# A nanobody against a helical face of a Eubacteriaceae transcriptional regulator

The surface covered by this nanobody lay on the helices of a transcriptional regulator from Eubacteriaceae. It combined positively charged and polar side chains with small residues and a few hydrophobic ones. The structures were models, and every effect on binding described here is a prediction drawn from them.

Target sequence, possibly a single domain of the protein: MNESKKNILVRLNRIEGQIRGIQKMIENDEECKSVLTQLSAVKSALDSTSAIILDAHAKKCLRGIIDKDDEMDIEELMALMKKFLK

Starting nanobody: QVQLQESGGGLVQAGGSLRLSCAVSGSISKDPFMDWYRQAPGKQRELVASLYEDREIYYADSVKGRFTITRDNAKNTVYLQMNSLKPEDTAVYYCHAQEEDDDDPKDFLFYWGQGTQVTVSS

Folding the sequences together gives this model.
Amino acid sequence: MNESKKNILVRLNRIEGQIRGIQKMIENDEECKSVLTQLSAVKSALDSTSAIILDAHAKKCLRGIIDKDDEMDIEELMALMKKFLK
Amino acid sequence: QVQLQESGGGLVQAGGSLRLSCAVSGSISKDPFMDWYRQAPGKQRELVASLYEDREIYYADSVKGRFTITRDNAKNTVYLQMNSLKPEDTAVYYCHAQEEDDDDPKDFLFYWGQGTQVTVSS
């Protein structure tokens, strides 16, 4: 397993834990502000993880183009980048 | 109970530097995620930097090369070194921690500090 994949999995595990924690906060009737603050943190953590995944995908796509082993064209890559980097 | 307390904020001119500190009190696990977030007026809270197992695992693009997250385990303190500050860095900076439960590694606890204001004047 390469280092980038391990980093992505660690971050996804973190996000899973944050979501489970939010579920418990809601079950325990914790304050709206606290729940929404943690939701904002989860959203930011997911955005950062998406950026890492997109970077790894872009590098793979660019190598495929260079090697004429095309897995994805440039237009599709640009569309994904716009969607996740917003 | 775990508590996070930020310090080191203040007013600084553009191009200047600040170092934020986040003191961790209470019993926290050995390998928590340690993060800095910031929130500018009228904006959502943004992840700025993240540290896990003494590795820098994230920097926002807007701060890469200028900010550095570090941890001093002996002092149980996390730092954010902010160099080449810009007016756009003006925000309340929050320390955030997430730890795994020792008895159930799938359960997580998270903590927020109260925030420290950083103001960068032009």
């Amino acid at each position: 397993m390469n280092e980038s994949k391990k980093n992505i999995l660690v971050r996804l595990n973190r996000i899973e834990g944050q979501i489970r924690g939010i579920q418990k906060m809601i079950e325990n009737d914790e304050e709206c502000k606290s729940v929404l603050t943690q939701l904002s943190a989860v959203k930011s953590a997911l955005d950062s993880t998406s950026a890492i995944i997109l970077d790894a995908h872009a590098k793979k796509c660019l190598r495929g183009i260079i090697d004429k082993d095309d897995e994805m064209d440039i237009e599709e890559l640009m569309a994904l980048m716009k969607k996740f980097l917003k | 109970q775990v508590q996070l307390q930020e310090s080191g904020g203040g007013l600084v001119q553009a191009g200047g530097s600040l170092r934020l500190s986040c003191a961790v009190s209470g019993s926290i696990s050995k390998d928590p995620f340690m993060d800095w977030y910031r929130q500018a007026p009228g904006k959502q809270r943004e992840l700025v930097a993240s540290l896990y197992e003494d590795r820098e695992i994230y920097y926002a693009d807007s701060v890469k090369g200028r900010f550095t997250i570090t941890r001093d385990n002996a002092k149980n303190t996390v730092y954010l070194q902010m160099n080449s500050l810009k007016p756009e860095d003006t925000a309340v900076y929050y320390c955030h921690a997430q730890e795994e439960d020792d008895d159930d590694p799938k359960d997580f606890l998270f903590y927020w500090g109260q925030g420290t204001q950083v103001t960068v004047s032009s």

Residues are numbered sequentially along each chain, without an antibody numbering scheme. All changes were made in the binder's variable loops, CDR1 to CDR3. Each mutant was compared with the parent sequence, meaning the best design up to that point. The starting nanobody had no reliably modeled position on the target.

## CDR2 and CDR3 along the helical face

The first mutant changed glutamine 98 to arginine and aspartate 107 to serine, both in CDR3, where no contacts could yet be assigned. The pair was expected to hurt binding, and the starting sequence was kept. Placement remained uncertain, so contacts offered no explanation, although added positive charge may have suited this arginine-rich surface poorly.

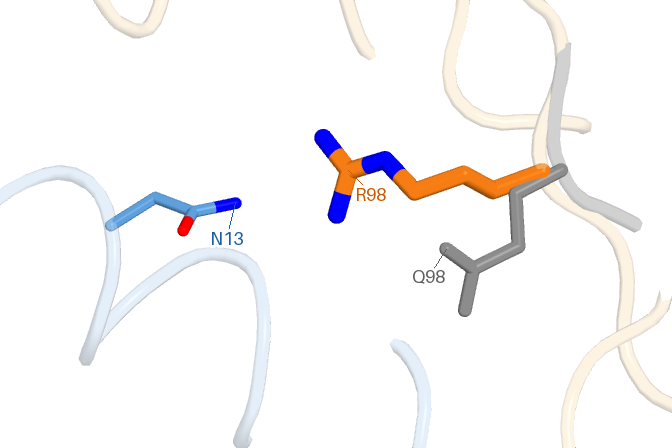
Glutamine 98 to arginine near target Asn13, with the old binder overlaid on the new pose; close-ups show old side chains in gray, new ones in orange and target residues in blue. Dashes in these pictures mark polar contacts in a single prediction; some don't hold up in repeat predictions, and the text doesn't count them.

Tyrosine 58 to glutamate in CDR2 was combined with phenylalanine 110 to leucine in CDR3, again at positions without assignable contacts. The result was a predicted gain, and this mutant became the parent sequence. The nanobody now took up a defined position. Glu58 lay against target Arg11, formed salt bridges with Arg11 and Arg14, and hydrogen-bonded to Ser48. Leu110 rested on target Gln18, Gly21 and Gln38. Charge pairing and a snug hydrophobic fit could both have contributed.

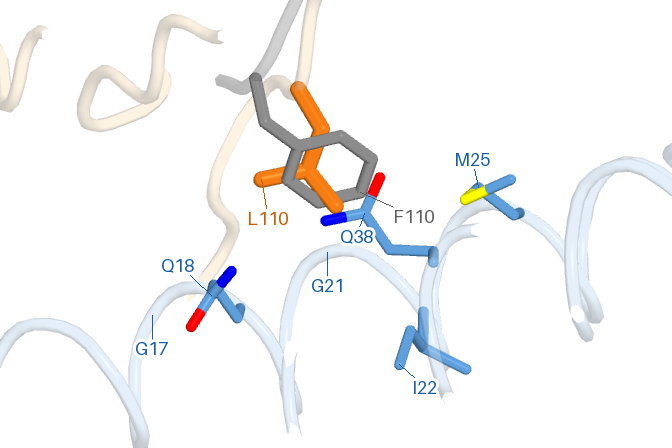
Phenylalanine 110 to leucine beside target Gly17, Gln18, Gly21, Ile22, Met25 and Gln38.

Tyrosine 52, a CDR2 residue that grazed target Val10, was changed to arginine, along with leucine 110 to isoleucine at the Gln18, Gly21 and Gln38 patch. This was predicted to be damaging, and the model no longer settled on a binding position. Arginine brought positive charge toward an already basic region, while isoleucine branches closer to the backbone than leucine. Either might have disturbed the fit.

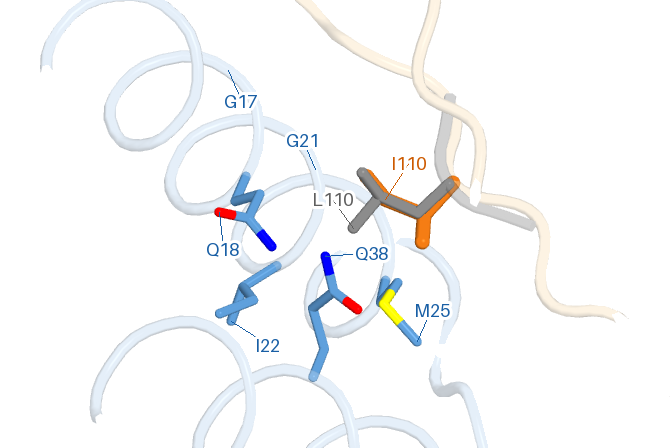
Leucine 110 to isoleucine among target Gln18, Gly21, Gln38 and their neighbors.

Another mutant joined phenylalanine 108 to valine with leucine 110 to proline. The Phe108 ring had covered target Gly17 and Arg20, next to the Leu110 patch. A predicted loss followed, with no dependable pose. Valine probably covered less of the helix, and proline may have bent the loop unfavorably.

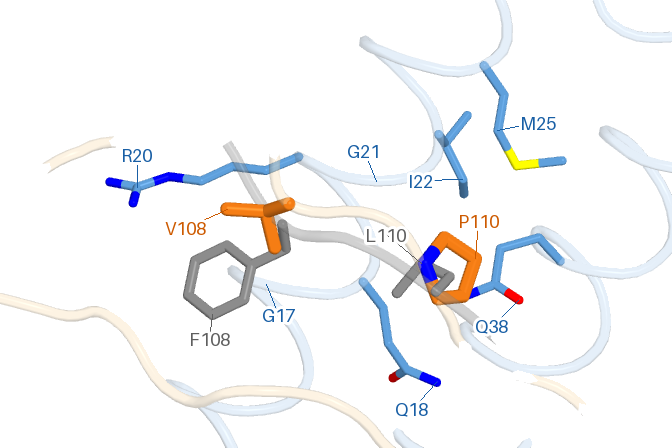
Leucine 110 to proline and phenylalanine 108 to valine, facing target Gly17, Gln18, Arg20, Gly21 and Gln38.

## Around the target's Arg11 and Arg14

Lysine 30 to arginine in CDR1 accompanied glutamate 58 to aspartate. Lys30 had no persistent target contact, whereas Glu58 engaged target Arg11, Arg14 and Ser48. The combination was expected to help greatly and became the parent sequence.

Arg30 also lacked a steady partner, and Asp58 kept the interactions of the glutamate. Nearby, binder Ile57 gained a backbone hydrogen bond to target Asn7 and contact with Val10, while binder Glu56 lost its salt bridge to target Lys6. The shorter acid may have drawn CDR2 closer to the helix, though its effect was not separated from that of Arg30.

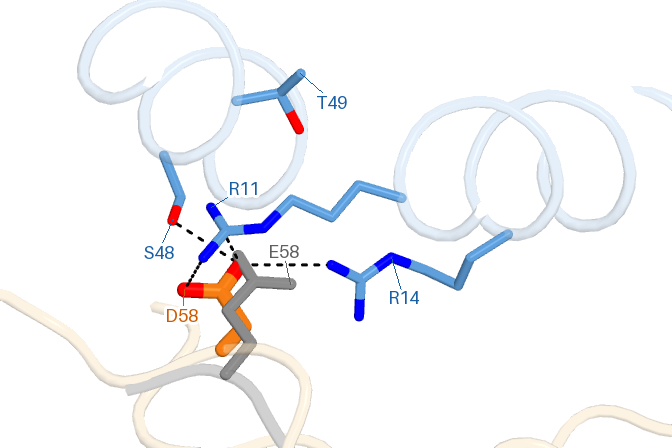
Glutamate 58 to aspartate beside target Arg11, Arg14, Ser48 and Thr49.

## The patch around the target's Gly17 and Gln18

Glutamine 98 to tyrosine was paired with leucine 110 to threonine. Gln98 had lain against target Arg14 and Gly17 and hydrogen-bonded to the backbone of Arg14 and Gln18, while Leu110 occupied its usual patch. The predicted loss was large, and the binder could not be placed with confidence. A bulky ring may have crowded the helix just as threonine withdrew hydrophobic surface.

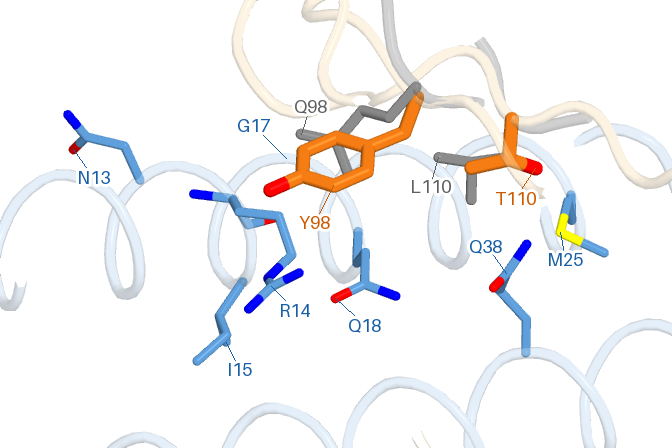
Glutamine 98 to tyrosine and leucine 110 to threonine, overlaid on the parent's pose near target Arg14, Gly17, Gln18 and Gln38.

Glutamine 98 to tyrosine was also tried with serine 50 to threonine and tyrosine 59 to tryptophan, both in CDR2. Ser50 had hydrogen-bonded to target Arg14, and Tyr59 had brushed Ser48. These changes were predicted to be very damaging.

Thr50 kept its bond, and Trp59 only skimmed target Arg11 and Ser48. Tyr98 still met Arg14 and Gly17 but lacked the glutamine's hydrogen bonds. Binder Gln44 gained contact with target Ser40, yet Ile57 lost its bond to Asn7 and Leu110 left Gln18. The larger side chains may have shifted the whole binder.

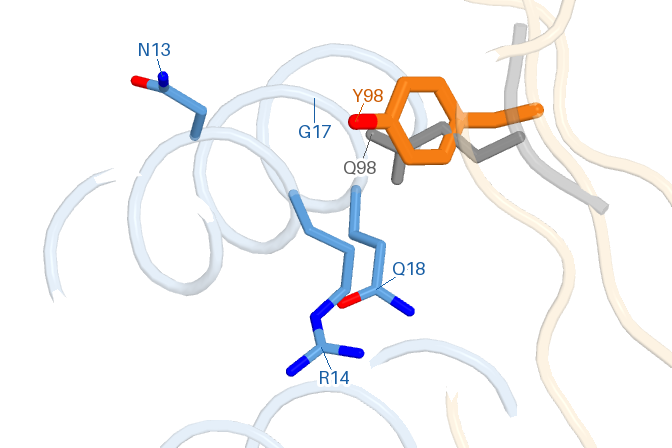
Glutamine 98 to tyrosine against target Asn13, Arg14, Gly17 and Gln18.

Phenylalanine 108 to leucine and leucine 110 to serine altered the residues covering target Gly17 and Arg20, and Gln18, Gly21 and Gln38, respectively. The mutant was expected to hurt binding severely and yielded no reliable pose. Glycines leave a helix surface open to close packing, which the smaller replacements probably could not supply.

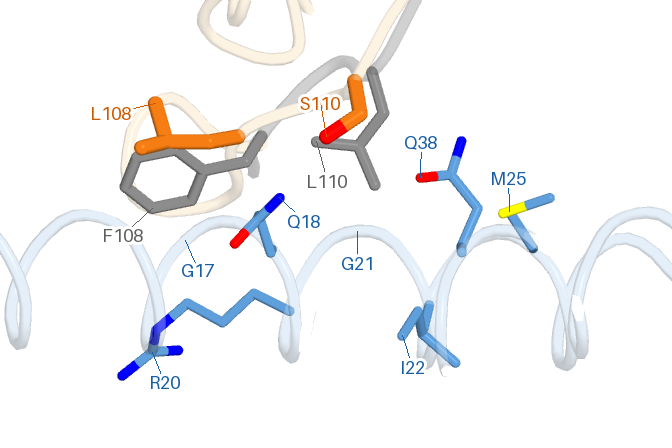
Leucine 110 to serine and phenylalanine 108 to leucine near target Gly17, Gln18, Arg20, Gly21 and Gln38.

Phenylalanine 108 to tyrosine, at the same Gly17 and Arg20 contact, came with leucine 109 to isoleucine, at a position with no lasting target partner. Both were predicted to be tolerated, leaving binding about the same, and the parent sequence was retained. Tyr108 covered the same residues and Ile109 remained unengaged. Keeping a flat ring apparently preserved the fit.

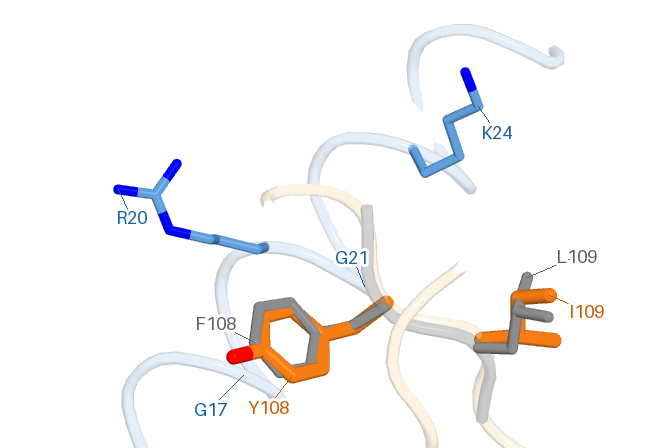
Phenylalanine 108 to tyrosine and leucine 109 to isoleucine near target Gly17, Arg20, Gly21 and Lys24.

## The loops surrounding the target's Arg14

Aspartate 58 to glutamate was combined with glutamine 98 to aspartate. Asp58 had bridged target Arg11 and Arg14 and bonded to Ser48, and Gln98 had bonded to the helix backbone. A large predicted loss resulted.

Asp98 formed a salt bridge with Arg14 and a hydrogen bond to Gln18, but Glu58 retained only Arg11. Binder Phe33 lost contact with target Val10, and binder Tyr37 and Ile57 lost hydrogen bonds to Gln18 and Asn7. The new acid may have drawn Arg14 away from CDR2, gaining a salt bridge at the expense of the surrounding network.

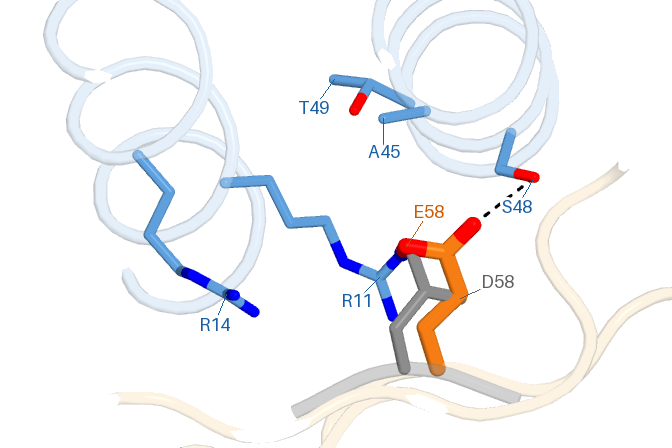
Aspartate 58 to glutamate near target Arg11, Arg14, Ala45, Ser48 and Thr49.

The same two positions, with the same parental contacts, were changed from aspartate 58 to tyrosine and glutamine 98 to tryptophan. This was expected to hurt considerably, and no clear binding position emerged. The arginines lost an acidic partner, and tryptophan was probably too large to sit so near the helix.

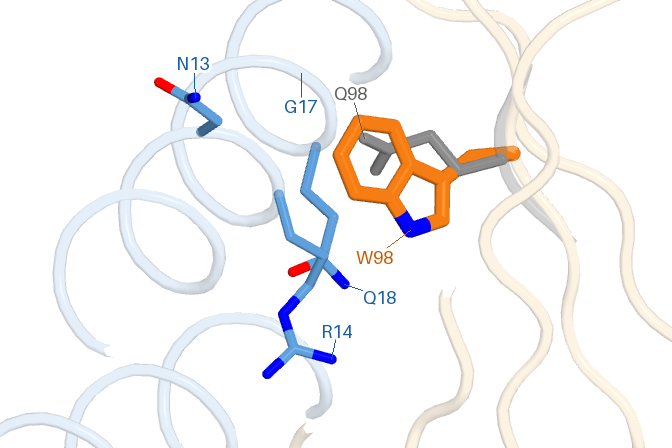
Glutamine 98 to tryptophan, overlaid on the parent's pose by target Asn13, Arg14, Gly17 and Gln18.

Aspartate 35 to leucine in CDR1 was tested with tyrosine 52 to phenylalanine. Asp35 had formed a salt bridge with target Arg14, and Tyr52 had leaned on Val10. The pair was predicted to be highly damaging, leaving the pose unresolved. Removing the countercharge to Arg14 seemed the likelier cause, since phenylalanine kept the aromatic ring.

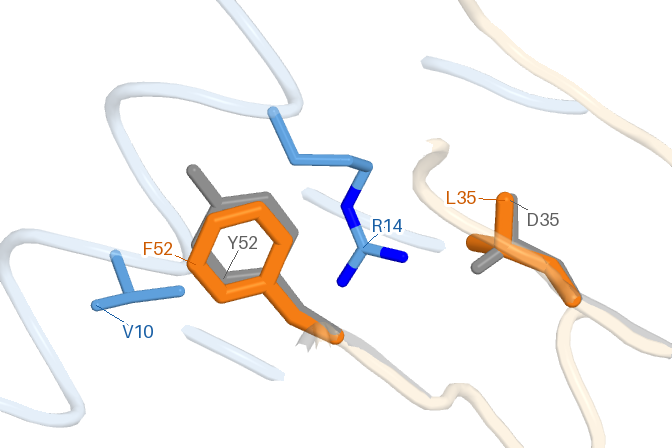
Tyrosine 52 to phenylalanine and aspartate 35 to leucine, overlaid on the parent's pose beside target Val10 and Arg14.

## CDR3 toward the target's Arg20, and CDR2 toward Asn7

Within CDR3, glutamine 98 to threonine was joined by lysine 106 to arginine and leucine 109 to tyrosine. Gln98 had made its bonds to the target backbone, Lys106 had just reached target Arg20, and Leu109 had no stable contact. The set was predicted to be advantageous and became the parent sequence.

Thr98 nestled against target Gly17 and Gln18 without the former hydrogen bonds. Arg106 lay against Arg20 despite their like charges, Tyr109 had no steady partner, and binder Phe33 lost contact with target Val10. Compact packing by threonine or stacking of the arginines might have helped, but the contacts did not clearly explain the gain.

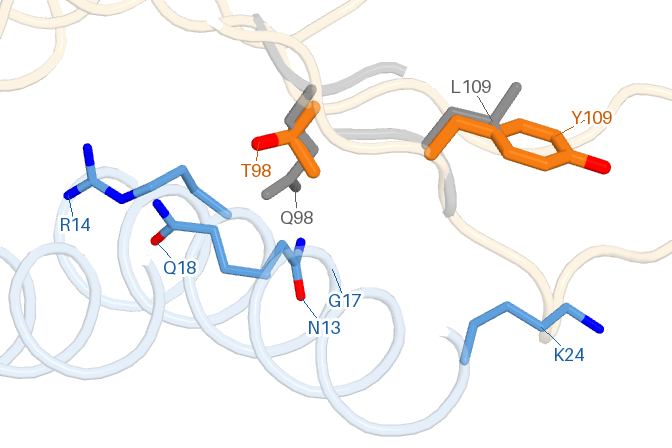
Glutamine 98 to threonine and leucine 109 to tyrosine near target Arg14, Gly17, Gln18 and Lys24.

Isoleucine 57 to leucine was paired with arginine 106 to tryptophan. Ile57 had touched target Val10 and bonded through its backbone to Asn7 and Arg11, while Arg106 had met Arg20. The predicted loss was substantial, with no trustworthy placement. Isoleucine favors an extended backbone and may have supported those bonds, or tryptophan may have fitted poorly beside Arg20.

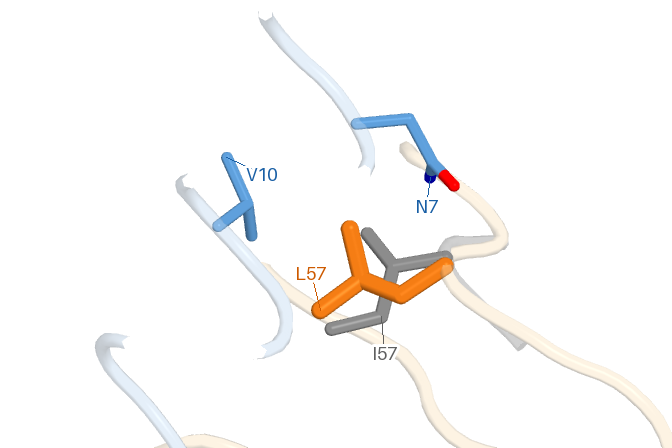
Isoleucine 57 to leucine, overlaid on the parent's pose next to target Asn7 and Val10.

## From the target's Val10 to Lys24

Tyrosine 52 to glutamate, threonine 98 to serine and aspartate 107 to asparagine were made together. Tyr52 had contacted target Val10, Thr98 had met Gly17 and Gln18, and Asp107 had formed a salt bridge with Lys24. The mutant was expected to hurt binding greatly.

Glu52 scarcely reached Val10, Ser98 had no steady contact, and Asn107 only brushed Arg20 and Lys24. Binder Phe33 and Phe108 also lost contact with target Asn13 and Arg20, respectively. Losing a ring, a methyl group and a charge probably loosened the interface along its length.

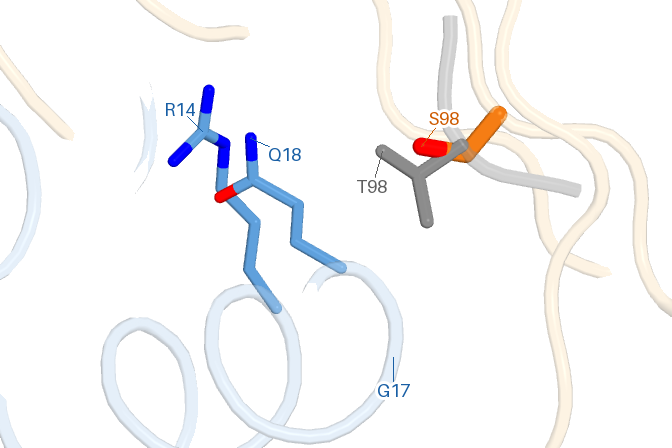
Threonine 98 to serine facing target Arg14, Gly17 and Gln18.

Aspartate 35 to lysine and serine 50 to aspartate altered two partners of target Arg14, which had supplied a salt bridge and a hydrogen bond, respectively. This was predicted to be severely damaging, and the binder had no well-defined position. Lysine probably repelled Arg14, and an acid at position 50 did not compensate.

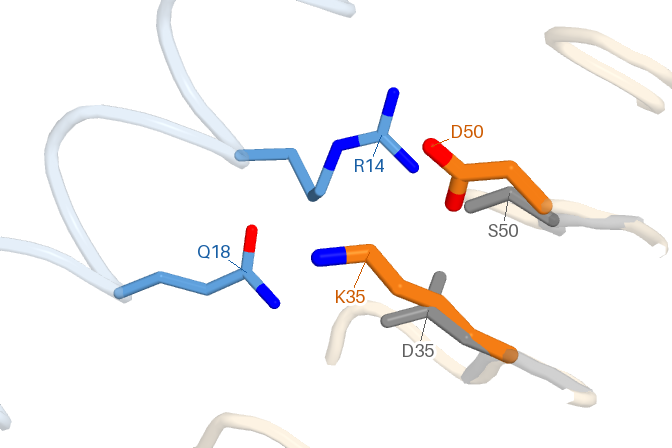
Aspartate 35 to lysine and serine 50 to aspartate, overlaid on the parent's pose near target Arg14 and Gln18.

Phenylalanine 33 to glutamate in CDR1 accompanied threonine 98 to proline. Phe33 had rested against target Asn13 and Arg14, and Thr98 against Gly17 and Gln18. The outcome was a large predicted loss without a credible pose. Glutamate offered a complementary charge but gave up the ring's broad surface, and proline may have distorted CDR3.

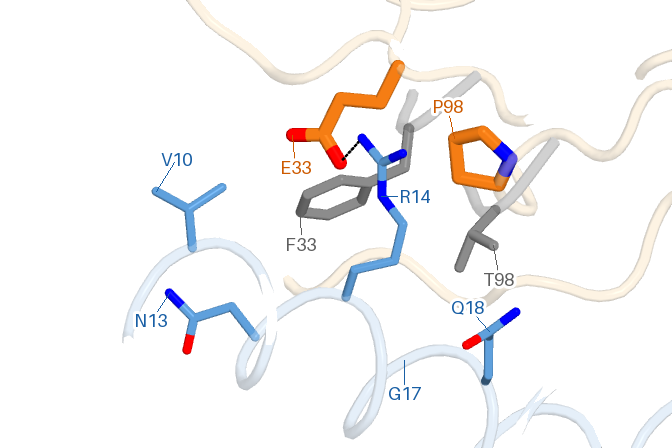
Phenylalanine 33 to glutamate and threonine 98 to proline near target Val10, Asn13, Arg14, Gly17 and Gln18.

## The interface as a whole

The best design carried Arg30, Asp58, Thr98, Arg106, Tyr109 and Leu110. It was predicted to bind far better than the starting nanobody, although its interface was modeled with only moderate confidence.

Final sequence: QVQLQESGGGLVQAGGSLRLSCAVSGSISRDPFMDWYRQAPGKQRELVASLYEDREIDYADSVKGRFTITRDNAKNTVYLQMNSLKPEDTAVYYCHATEEDDDDPRDFYLYWGQGTQVTVSS

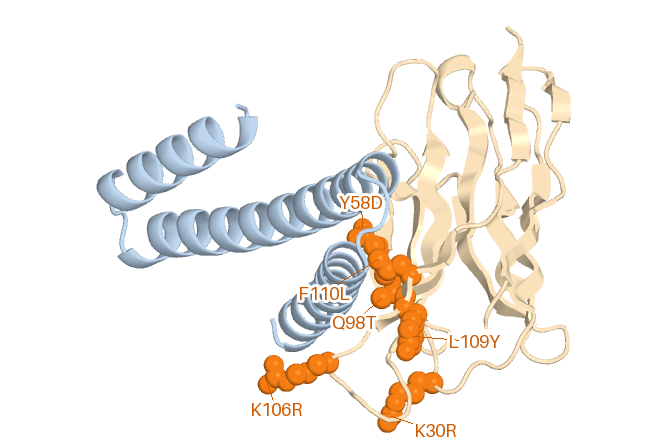
The final complex, with the target in pale blue, the binder in pale orange and side chains differing from the start as orange spheres.

Because changes always came in groups, preferences at individual positions are inferences. The predictions favored short acids at binder positions 35 and 58, with Ser50 alongside, to engage the target's Arg11 and Arg14. They also favored an acid at 107 opposite Lys24. Aromatic rings suited positions 33 and 52, over Asn13, Arg14 and Val10, with Ile57 holding CDR2 against the helix.

Over the target's Gly17 and Gly21, the models preferred compact threonine at 98, phenylalanine or tyrosine at 108, and leucine at 110. Binder positions 30 and 109 made no steady contact, and the value of Arg106 remained uncertain. Unchanged Tyr37, Gln44, Arg45, Leu47, His96 and Trp112 completed the interface, mainly along target Thr37 to Ala45.

The predictions argued against removing or reversing the charge at 35, placing bulky rings or proline at 98, and shrinking the side chains at 108 and 110. Extra acids near Arg14 brought no predicted benefit in the combinations tried, suggesting that this target needs its charges met in the right places and its helix closely covered.